The target is a GH26 domain-containing protein from leotiomyceta, possibly a single domain of it.

Target sequence: MLAGTGTQPTGVACKSPQTQVSEIESYISRNGMQIGRIWLDIEPTSGECNAWNIGSSANTALARQYASIIRASSYNWGVYANGNQWSDMFGSRSVDIASDLPLWAVQFDRQPGVNTVTTFMGGWTTAYAKQYWLDTTLCGGGVDLNSFLG

Starting minibinder sequence: MRAFADDDRLIIEFSSGREAVFPLSKEQFPGSVVVIVRDYDDDGDLDAVFRVYYDSDGRLKVEELYQSRSLRR

Backbone model:
């Protein structure tokens, strides 16, 4: 999911948070997809529009825009995030953006179970899911393992 | 590809004959593990999603939730 706060290296403006959310939800609706929850990916990348690299104040305002939009949605949303990356994006690990929404925590310690998350951020104290093992040594892609509450 | 259990191990066998093996001991459950396999044989999106769990008899089971039907090479 791309933030709509900048301009791509090609000169094309990034899509707004509302447009990005609306396009995803329209795709789900038009195709009759049965899904339980949509996950907002909040992590820094080296990409053009989803890098979360515009300073902690602007990043926080942007994240709160996304949170406001997905809270108002008729779809169930959650947040996918890594606690070790939160302070770089938002200035402090304690900055609360969407702790009322389910968390899919990234903690690659190879330890399964949502109750084994120890690196929390953003006001969360529990996780709905944990991505705990990533194997990218296989050619052409990767395998990851995720614990879910069910 | 296909995924199956061998005792307490999850085995993912690719068309190439290569395998990925993950130990999933019973003490590490309750609940389930969702395995996401990406981009191993074709371009594009997720190639497969499996749900892995221990049944009421204590046997590790694998349920395929999704596998790509793309035949592009």
């Amino acid at each position: 999911m791309l933030a709509g706060t900048g301009t791509q290296p090609t000169g094309v403006a990034c899509k707004s948070p509302q447009t990005q959310v609306s396009e995803i939800e329209s795709y789900i609706s038009r195709n009759g997809m049965q899904i339980g929850r949509i996950w907002l990916d909040i992590e820094p990348t080296s990409g053009e529009c989803n890098a979360w690299n515009i300073g902690s104040s602007a990043n926080t305002a942007l994240a709160r825009q996304y949170a406001s939009i997905i809270r108002a949605s008729s779809y169930n949303w959650g947040v996918y995030a890594n606690g070790n990356q939160w302070s770089d994006m938002f200035g402090s690990r304690s900055v609360d953006i969407a702790s009322d929404l389910p968390l899919w925590a990234v903690q690659f310690d190879r330890q399964p179970g949502v109750n084994t998350v120890t690196t929390f951020m953003g006001g969360w104290t529990t996780a709905y899911a944990k991505q705990y093992w990533l194997d990218t040594t296989l050619c052409g892609g990767g395998v990851d393992l995720n614990s879910f509450l069910g | 590809m296909r995924a199956f259990a061998d005792d307490d191990r999850l085995i993912i066998e690719f068309s190439s004959g290569r395998e990925a093996v993950f130990p999933l001991s019973k003490e590490q459950f309750p609940g389930s593990v969702v395995v996401i396999v990406r981009d191993y044989d074709d371009d594009g999106d997720l190639d497969a999603v499996f749900r892995v769990y221990y049944d009421s008899d204590g046997r590790l089971k694998v349920e395929e939730l999704y596998q790509s039907r793309s035949l592009r090479r």

All structures and binding outcomes described here came from a model, and none was measured.

## Variant 1: F22W + V34N + Y40H

In the starting binder, Phe22 rested against the target's Trp133, Asp135, Val143 and Leu145. Binder Val34 hydrogen-bonded through its backbone to target Asn146 and touched Phe148, while binder Tyr40 lay over target Gly141 and Gly142.

The combination was predicted to destabilize the complex severely, and the model could not place the variant reliably. Tryptophan may have crowded its site, or asparagine may have been too polar beside Phe148, but the effects could not be separated.

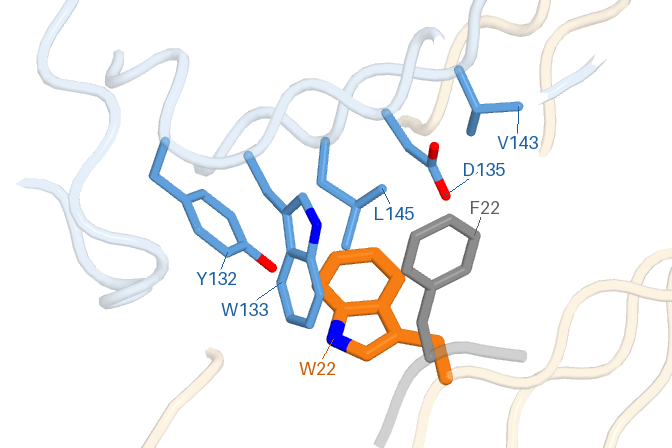
F22W laid onto the starting pose near target Trp133, Asp135, Val143 and Leu145, with the old side chain gray, the new one orange and target residues blue. Only one of the repeated predictions is pictured each time, with dashes for its possible hydrogen bonds; the text follows the consensus of the predictions, so the two can differ.

## Variant 2: V34S

This mutation changed only binder Val34, the strand residue paired with target Asn146 and in contact with Phe148.

The variant ranked lower, with no dependable binding geometry. Serine can make the same backbone hydrogen bonds, so the cost probably lay in the side chain: valine offers a nonpolar surface to Phe148, and its branched shape favors a strand.

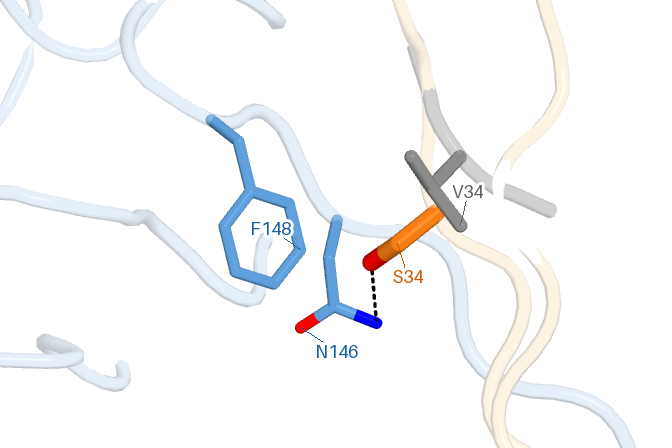
V34S beside target Asn146 and Phe148.

## Variant 3: Q28V + V35Y + D39Q

The binder's loop residue Gln28 contacted target Pro112. In the binder's fourth strand, Val35 touched target Leu145, and Asp39 grazed Gly140 and Gly141.

The calculation strongly disfavored this set and left its placement uncertain. Tyrosine may have been too large for the space by Leu145, although either accompanying mutation could have contributed.

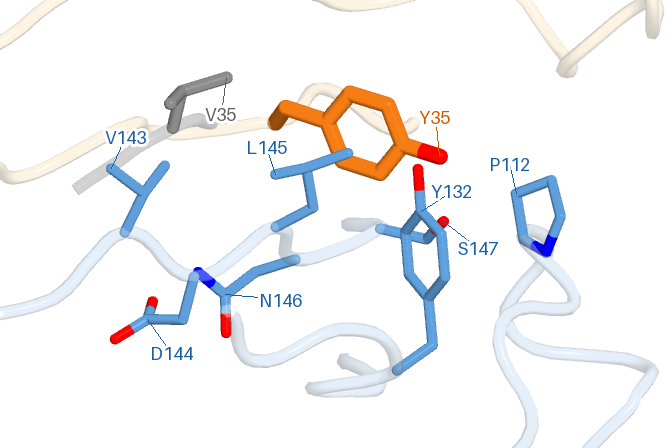
V35Y laid onto the starting pose, with target Tyr132, Val143 and Leu145 among the residues drawn.

## Variant 4: F22R + V33S + V34I

Binder Phe22 and Val33 both touched target Leu145, with Phe22 also reaching Trp133, Asp135 and Val143. Binder Val34 sat against target Phe148.

By the model, this variant was much less likely to bind, and no credible complex emerged. A charge and a hydroxyl group plausibly suited the largely hydrophobic patch around Leu145 poorly. The milder V34I could not be judged in their company.

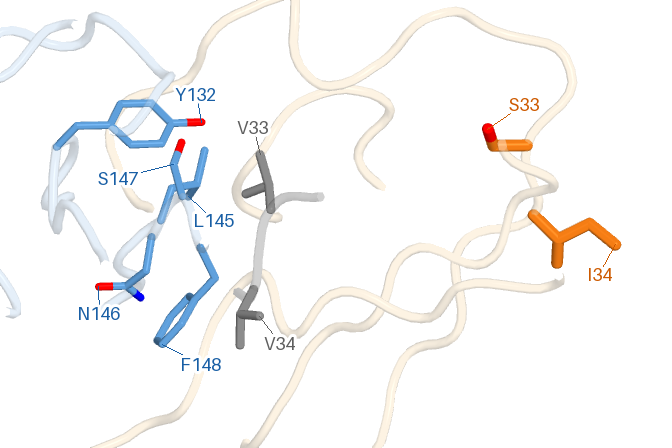
V34I and V33S laid onto the starting pose near target Tyr132, Leu145, Asn146 and Phe148.

## Variant 5: V34N + I36H + Y40S

Binder Val34 and Ile36 paired through their backbones with target Asn146 and Asp144, while their side chains met Phe148 and Trp104, respectively. Binder Tyr40 covered target Gly141 and Gly142.

These mutations were predicted to be highly deleterious, and the binding mode was unresolved. Together they replaced much of the binder's nonpolar contact surface with polar groups, a likely reason for the decline. The starting design remained the current lead.

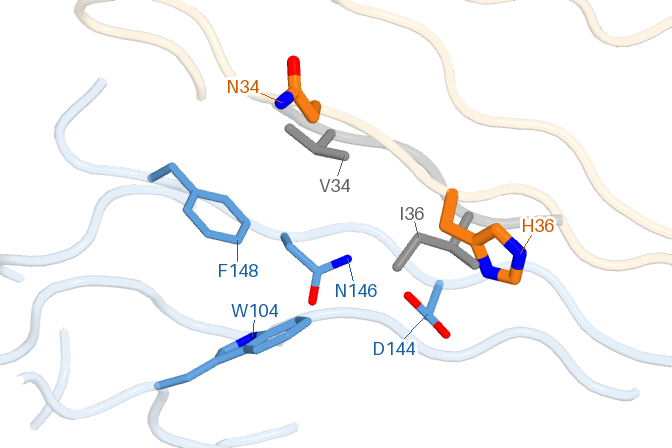
I36H and V34N laid onto the starting pose beside target Trp104, Asp144, Asn146 and Phe148.

## Variant 6: K26F

Lys26 lay in a binder loop and had no persistent contact with the target.

The mutation was predicted to stabilize the complex greatly, and this variant became the current lead. Phe26 had no persistent target contact either. Elsewhere, binder Phe14 gained contact with target Cys139, binder Phe22 reached target Leu138, and binder Arg18 hydrogen-bonded to the Leu138 backbone. The phenylalanine may have acted indirectly by settling the loop, but the contacts did not establish a cause.

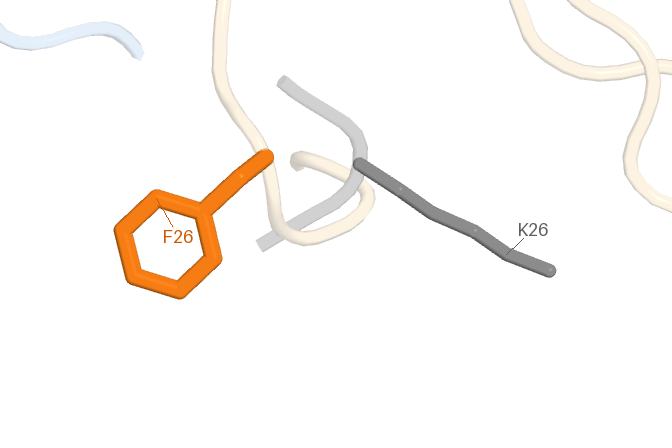
K26F with the old binder laid onto the new pose, and no target residue close enough to be drawn.

## Variant 7: V34E

In the current lead, binder Val34 still hydrogen-bonded to target Asn146 and leaned against Phe148.

Glutamate ranked far lower, and the model found no trustworthy arrangement for it. As with serine, losing a branched hydrophobic side chain was the likely problem. A carboxylate beside the aromatic ring may have added the cost of shedding water.

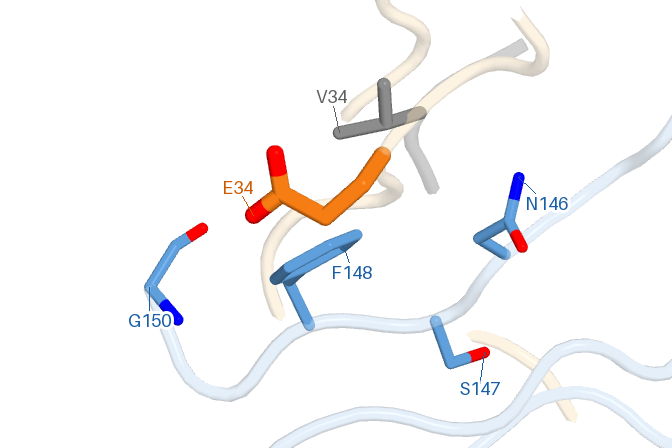
V34E laid onto the current lead's pose near target Asn146, Ser147 and Phe148.

## Variant 8: D7G + F26P + V34I

The binder's loop residues Asp7 and Phe26 made no lasting target contacts, whereas its Val34 engaged target Asn146 and Phe148.

This trio was strongly disfavored by the calculation. Ile34 kept valine's contacts, and binder Gln28 gained one with target Pro112. However, binder Arg18 and Phe22 let go of target Leu138, and binder Ser32 lost its hydrogen bond to target Gly150. The Leu138 contacts had arrived with Phe26, which made F26P a suspect, though an unproven one.

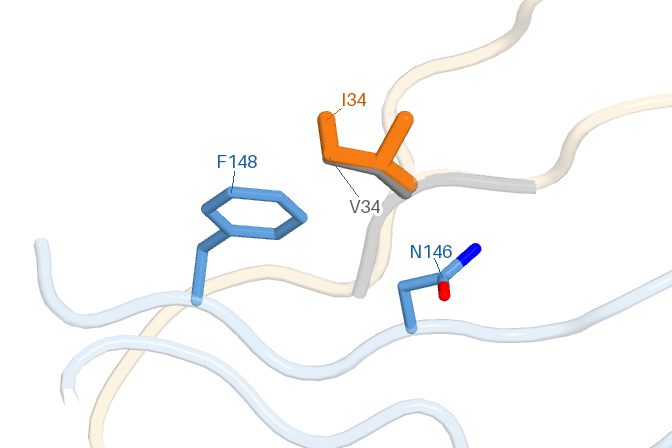
V34I next to target Asn146 and Phe148.

## Variant 9: P30K + S32T + V33I

Binder Pro30 brushed target Phe148, and binder Ser32 hydrogen-bonded to the backbones of Phe148 and Gly150. Binder Val33 touched target Tyr132 and Leu145.

The variant was less likely to bind, by the model. Thr32 and Ile33 preserved their predecessors' contacts, but Lys30 made no stable one. Binder Arg18 and Phe22 again lost target Leu138, and binder Arg38 no longer rested on target Gly141. Small local changes may therefore have shifted how distant parts of the binder sat.

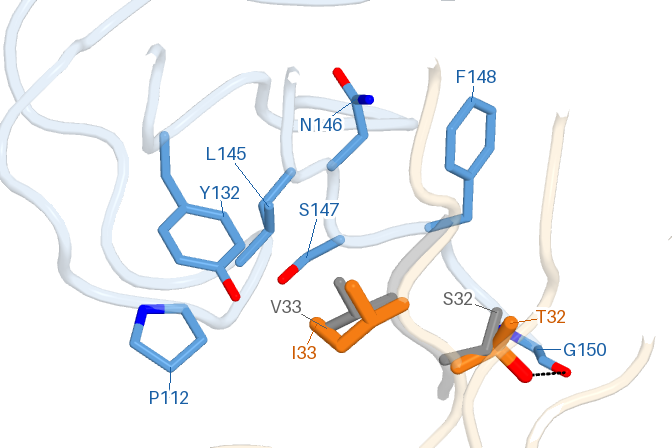
V33I and S32T with target Tyr132, Leu145, Phe148 and Gly150.

## Variant 10: I12V + R18L + Y40F

Binder Ile12 only skimmed target Val143. Binder Arg18 hydrogen-bonded to the backbone of target Leu138, and binder Tyr40 lay against target Gly140 and Gly141.

A large destabilization was predicted, with no reliable docking. Leucine cannot supply arginine's side-chain hydrogen bond, but the lost methyl group at position 12 or hydroxyl at position 40 could also have mattered.

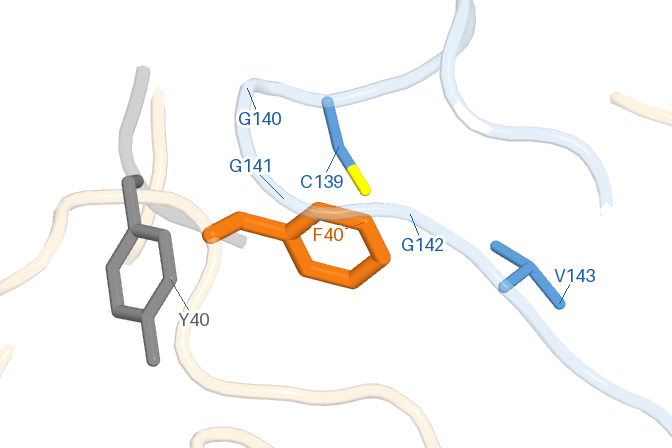
Y40F laid onto the current lead's pose near target Gly140, Gly141 and Gly142.

## Variant 11: F14Y + F22G + V33I

Binder Phe14 contacted target Leu138 and Cys139, while binder Phe22 spanned target Trp133, Leu138, Val143 and Leu145. Binder Val33 met target Tyr132 and Leu145.

The ranking fell steeply, and the variant's position on the target was doubtful. F22G seemed the likeliest cause, since glycine removes the whole ring from a hydrophobic site and tends to weaken strands. It was not tested alone.

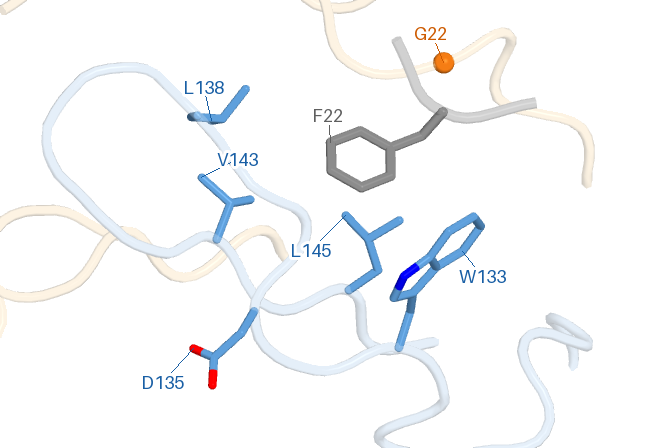
F22G among target Trp133, Asp135, Leu138, Val143 and Leu145.

## Variant 12: S32R + V34I + I36F

All three positions lay along the binder's fourth strand. Ser32 hydrogen-bonded to target Phe148 and Gly150, Val34 engaged Asn146 and Phe148, and Ile36 paired with Asp144 while touching Trp104.

The model rated this variant far less likely to bind and gave it no convincing placement. Long, charged arginine may have fitted poorly where serine had bonded to the Gly150 backbone. This result alone could not clear the two hydrophobic substitutions.

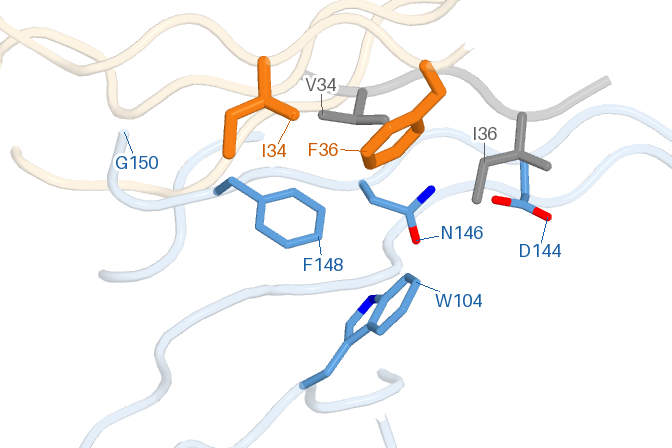
I36F and V34I laid onto the current lead's pose beside target Trp104, Asp144, Asn146 and Phe148.

## Variant 13: F14W + F22L + D41N

Binder Phe14 and Phe22 shared target Leu138, with Phe14 also touching Cys139 and Phe22 reaching Trp133, Val143 and Leu145. Binder Asp41 made glancing contact with target Gly140.

The set was predicted to be strongly deleterious. Trp14 retained only Cys139, and Leu22 only Leu138 and Val143; binder Val33 also lost target Leu145. There were additions, including a backbone hydrogen bond from Asn41 to Gly140 and contact between binder Leu24 and target Leu145. These apparently did not make up for the poorer coverage of the hydrophobic patch.

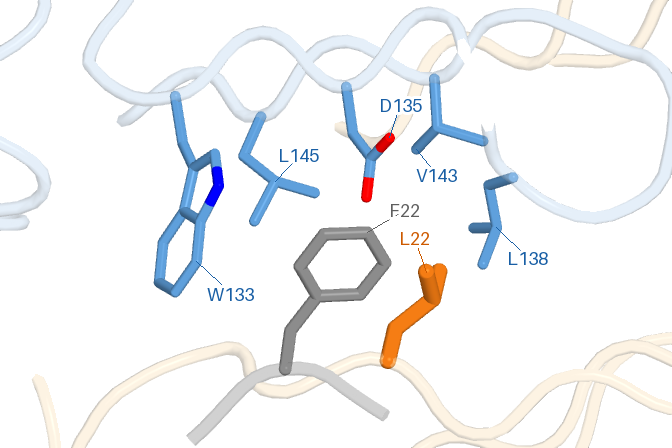
F22L with target Trp133, Leu138, Val143 and Leu145.

## Variant 14: G31N + I36D + D39G

Binder Gly31 lightly touched target Phe148, Leu149 and Gly150. Binder Ile36 contacted target Trp104 and paired with Asp144, and binder Asp39 rested on target Cys139.

This variant ranked much lower, and it bound in a different modelled pose. Asp36 hydrogen-bonded through its backbone to Asn146 instead, Asn31 had no lasting contact, and Gly39 grazed Gly142 and Val143. Aspartate probably suited neither the Trp104 ring nor the like charge of Asp144, though the other mutations may have helped move the binder.

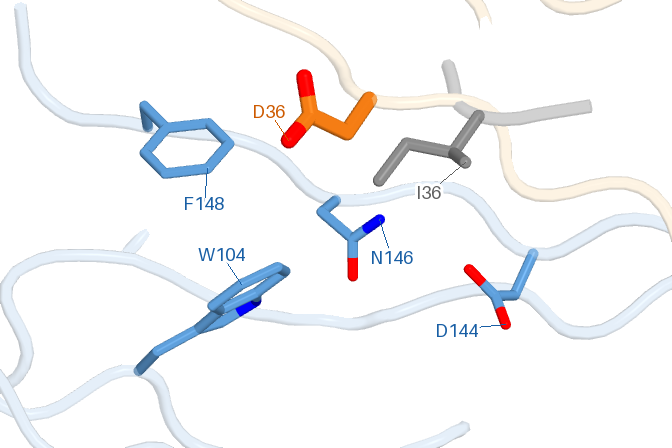
I36D near target Trp104, Asp144 and Asn146.

## Variant 15: F22Y + V34I + I36F

Binder Phe22 sat among target Trp133, Leu138, Val143 and Leu145. Binder Val34 and Ile36 touched target Phe148 and Trp104 and paired with Asn146 and Asp144.

The calculation favored this combination, which became the current lead, with Phe26 carried forward. Tyr22 kept Trp133, Val143 and Leu145 and traded Leu138 for a hydrogen bond to Asp135. Ile34 preserved valine's contacts, while Phe36 kept isoleucine's and spread over Asp144 and Asn146.

Binder Ile12 also settled against target Val143, and binder Tyr40 gained a backbone hydrogen bond to target Gly140. The binder lost its Phe14 contact with Cys139 and its hydrogen bonds from Arg18 to Leu138 and Arg38 to Gly141.

Adding a polar partner while retaining hydrophobic coverage plausibly explained the gain, but no single mutation could be credited. Variant 12 also carried V34I + I36F, so either S32R had harmed it or the pair needed Tyr22.

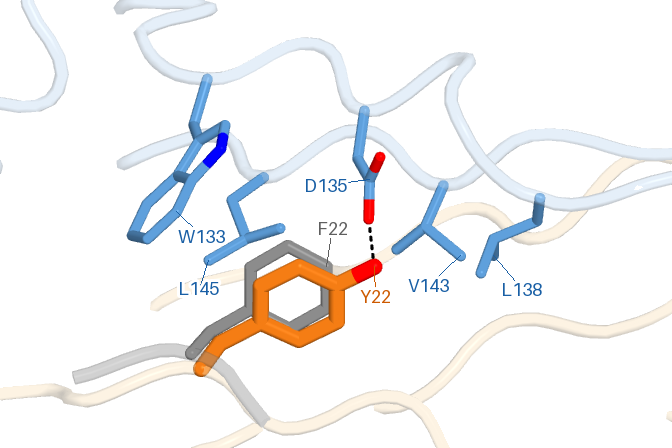
F22Y among target Trp133, Asp135, Val143 and Leu145.

## Variant 16: R38K

Binder Arg38 formed a backbone hydrogen bond with target Gly142 and a salt bridge with Asp144.

Lysine was predicted to destabilize the complex. It kept the backbone bond but lost the salt bridge, and binder Phe29 lost contact with target Gly113, Asn115 and Thr116. Positive charge alone seemed insufficient, probably because arginine's longer reach and flat guanidinium group met the carboxylate better.

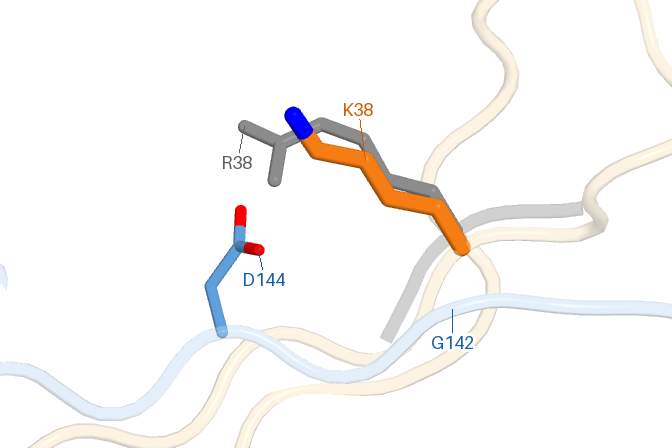
R38K beside target Gly142 and Asp144.

## The resulting design

Variant 15 was the best overall, carrying F22Y + K26F + V34I + I36F. It ranked far higher than the start, and its interface was predicted with confidence. In this complex, binder Phe26 and Phe29 both touched target Pro112.

Final sequence: MRAFADDDRLIIEFSSGREAVYPLSFEQFPGSVIVFVRDYDDDGDLDAVFRVYYDSDGRLKVEELYQSRSLRR

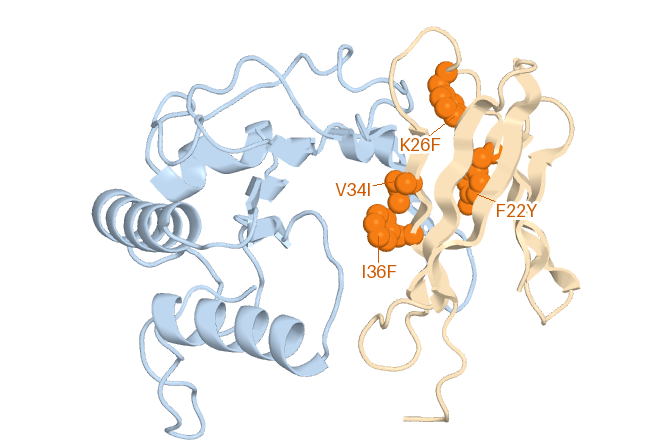
The whole final complex, with the target pale blue, the binder pale orange and the side chains that differ from the start as orange spheres.

## What the predictions favor

The predictions favor a binder strand, here residues 32 to 38 and the following loop, that pairs with the target backbone from Phe148 to Gly140. Along it, they favor a small hydroxyl side chain at 32 near target Gly150, a branched hydrophobe at 34 against Phe148, isoleucine or phenylalanine at 36 against Trp104, and arginine at 38 for Asp144.

The target's patch of Tyr132, Trp133, Leu138, Val143 and Leu145 is best served in the model by nonpolar residues at binder positions 12, 14, 20, 33 and 37, together with a six-membered aromatic ring at 22. Tyrosine there can also hydrogen-bond to Asp135. In the binder's loop, phenylalanine at 26 is strongly favored over lysine.

The clearest changes to avoid are serine or glutamate at 34 and lysine at 38, each disfavored on its own. Histidine or aspartate at 36, arginine at 32, replacements for Tyr40, and anything but phenylalanine or tyrosine at 22 also look risky, although these were disfavored only in combinations.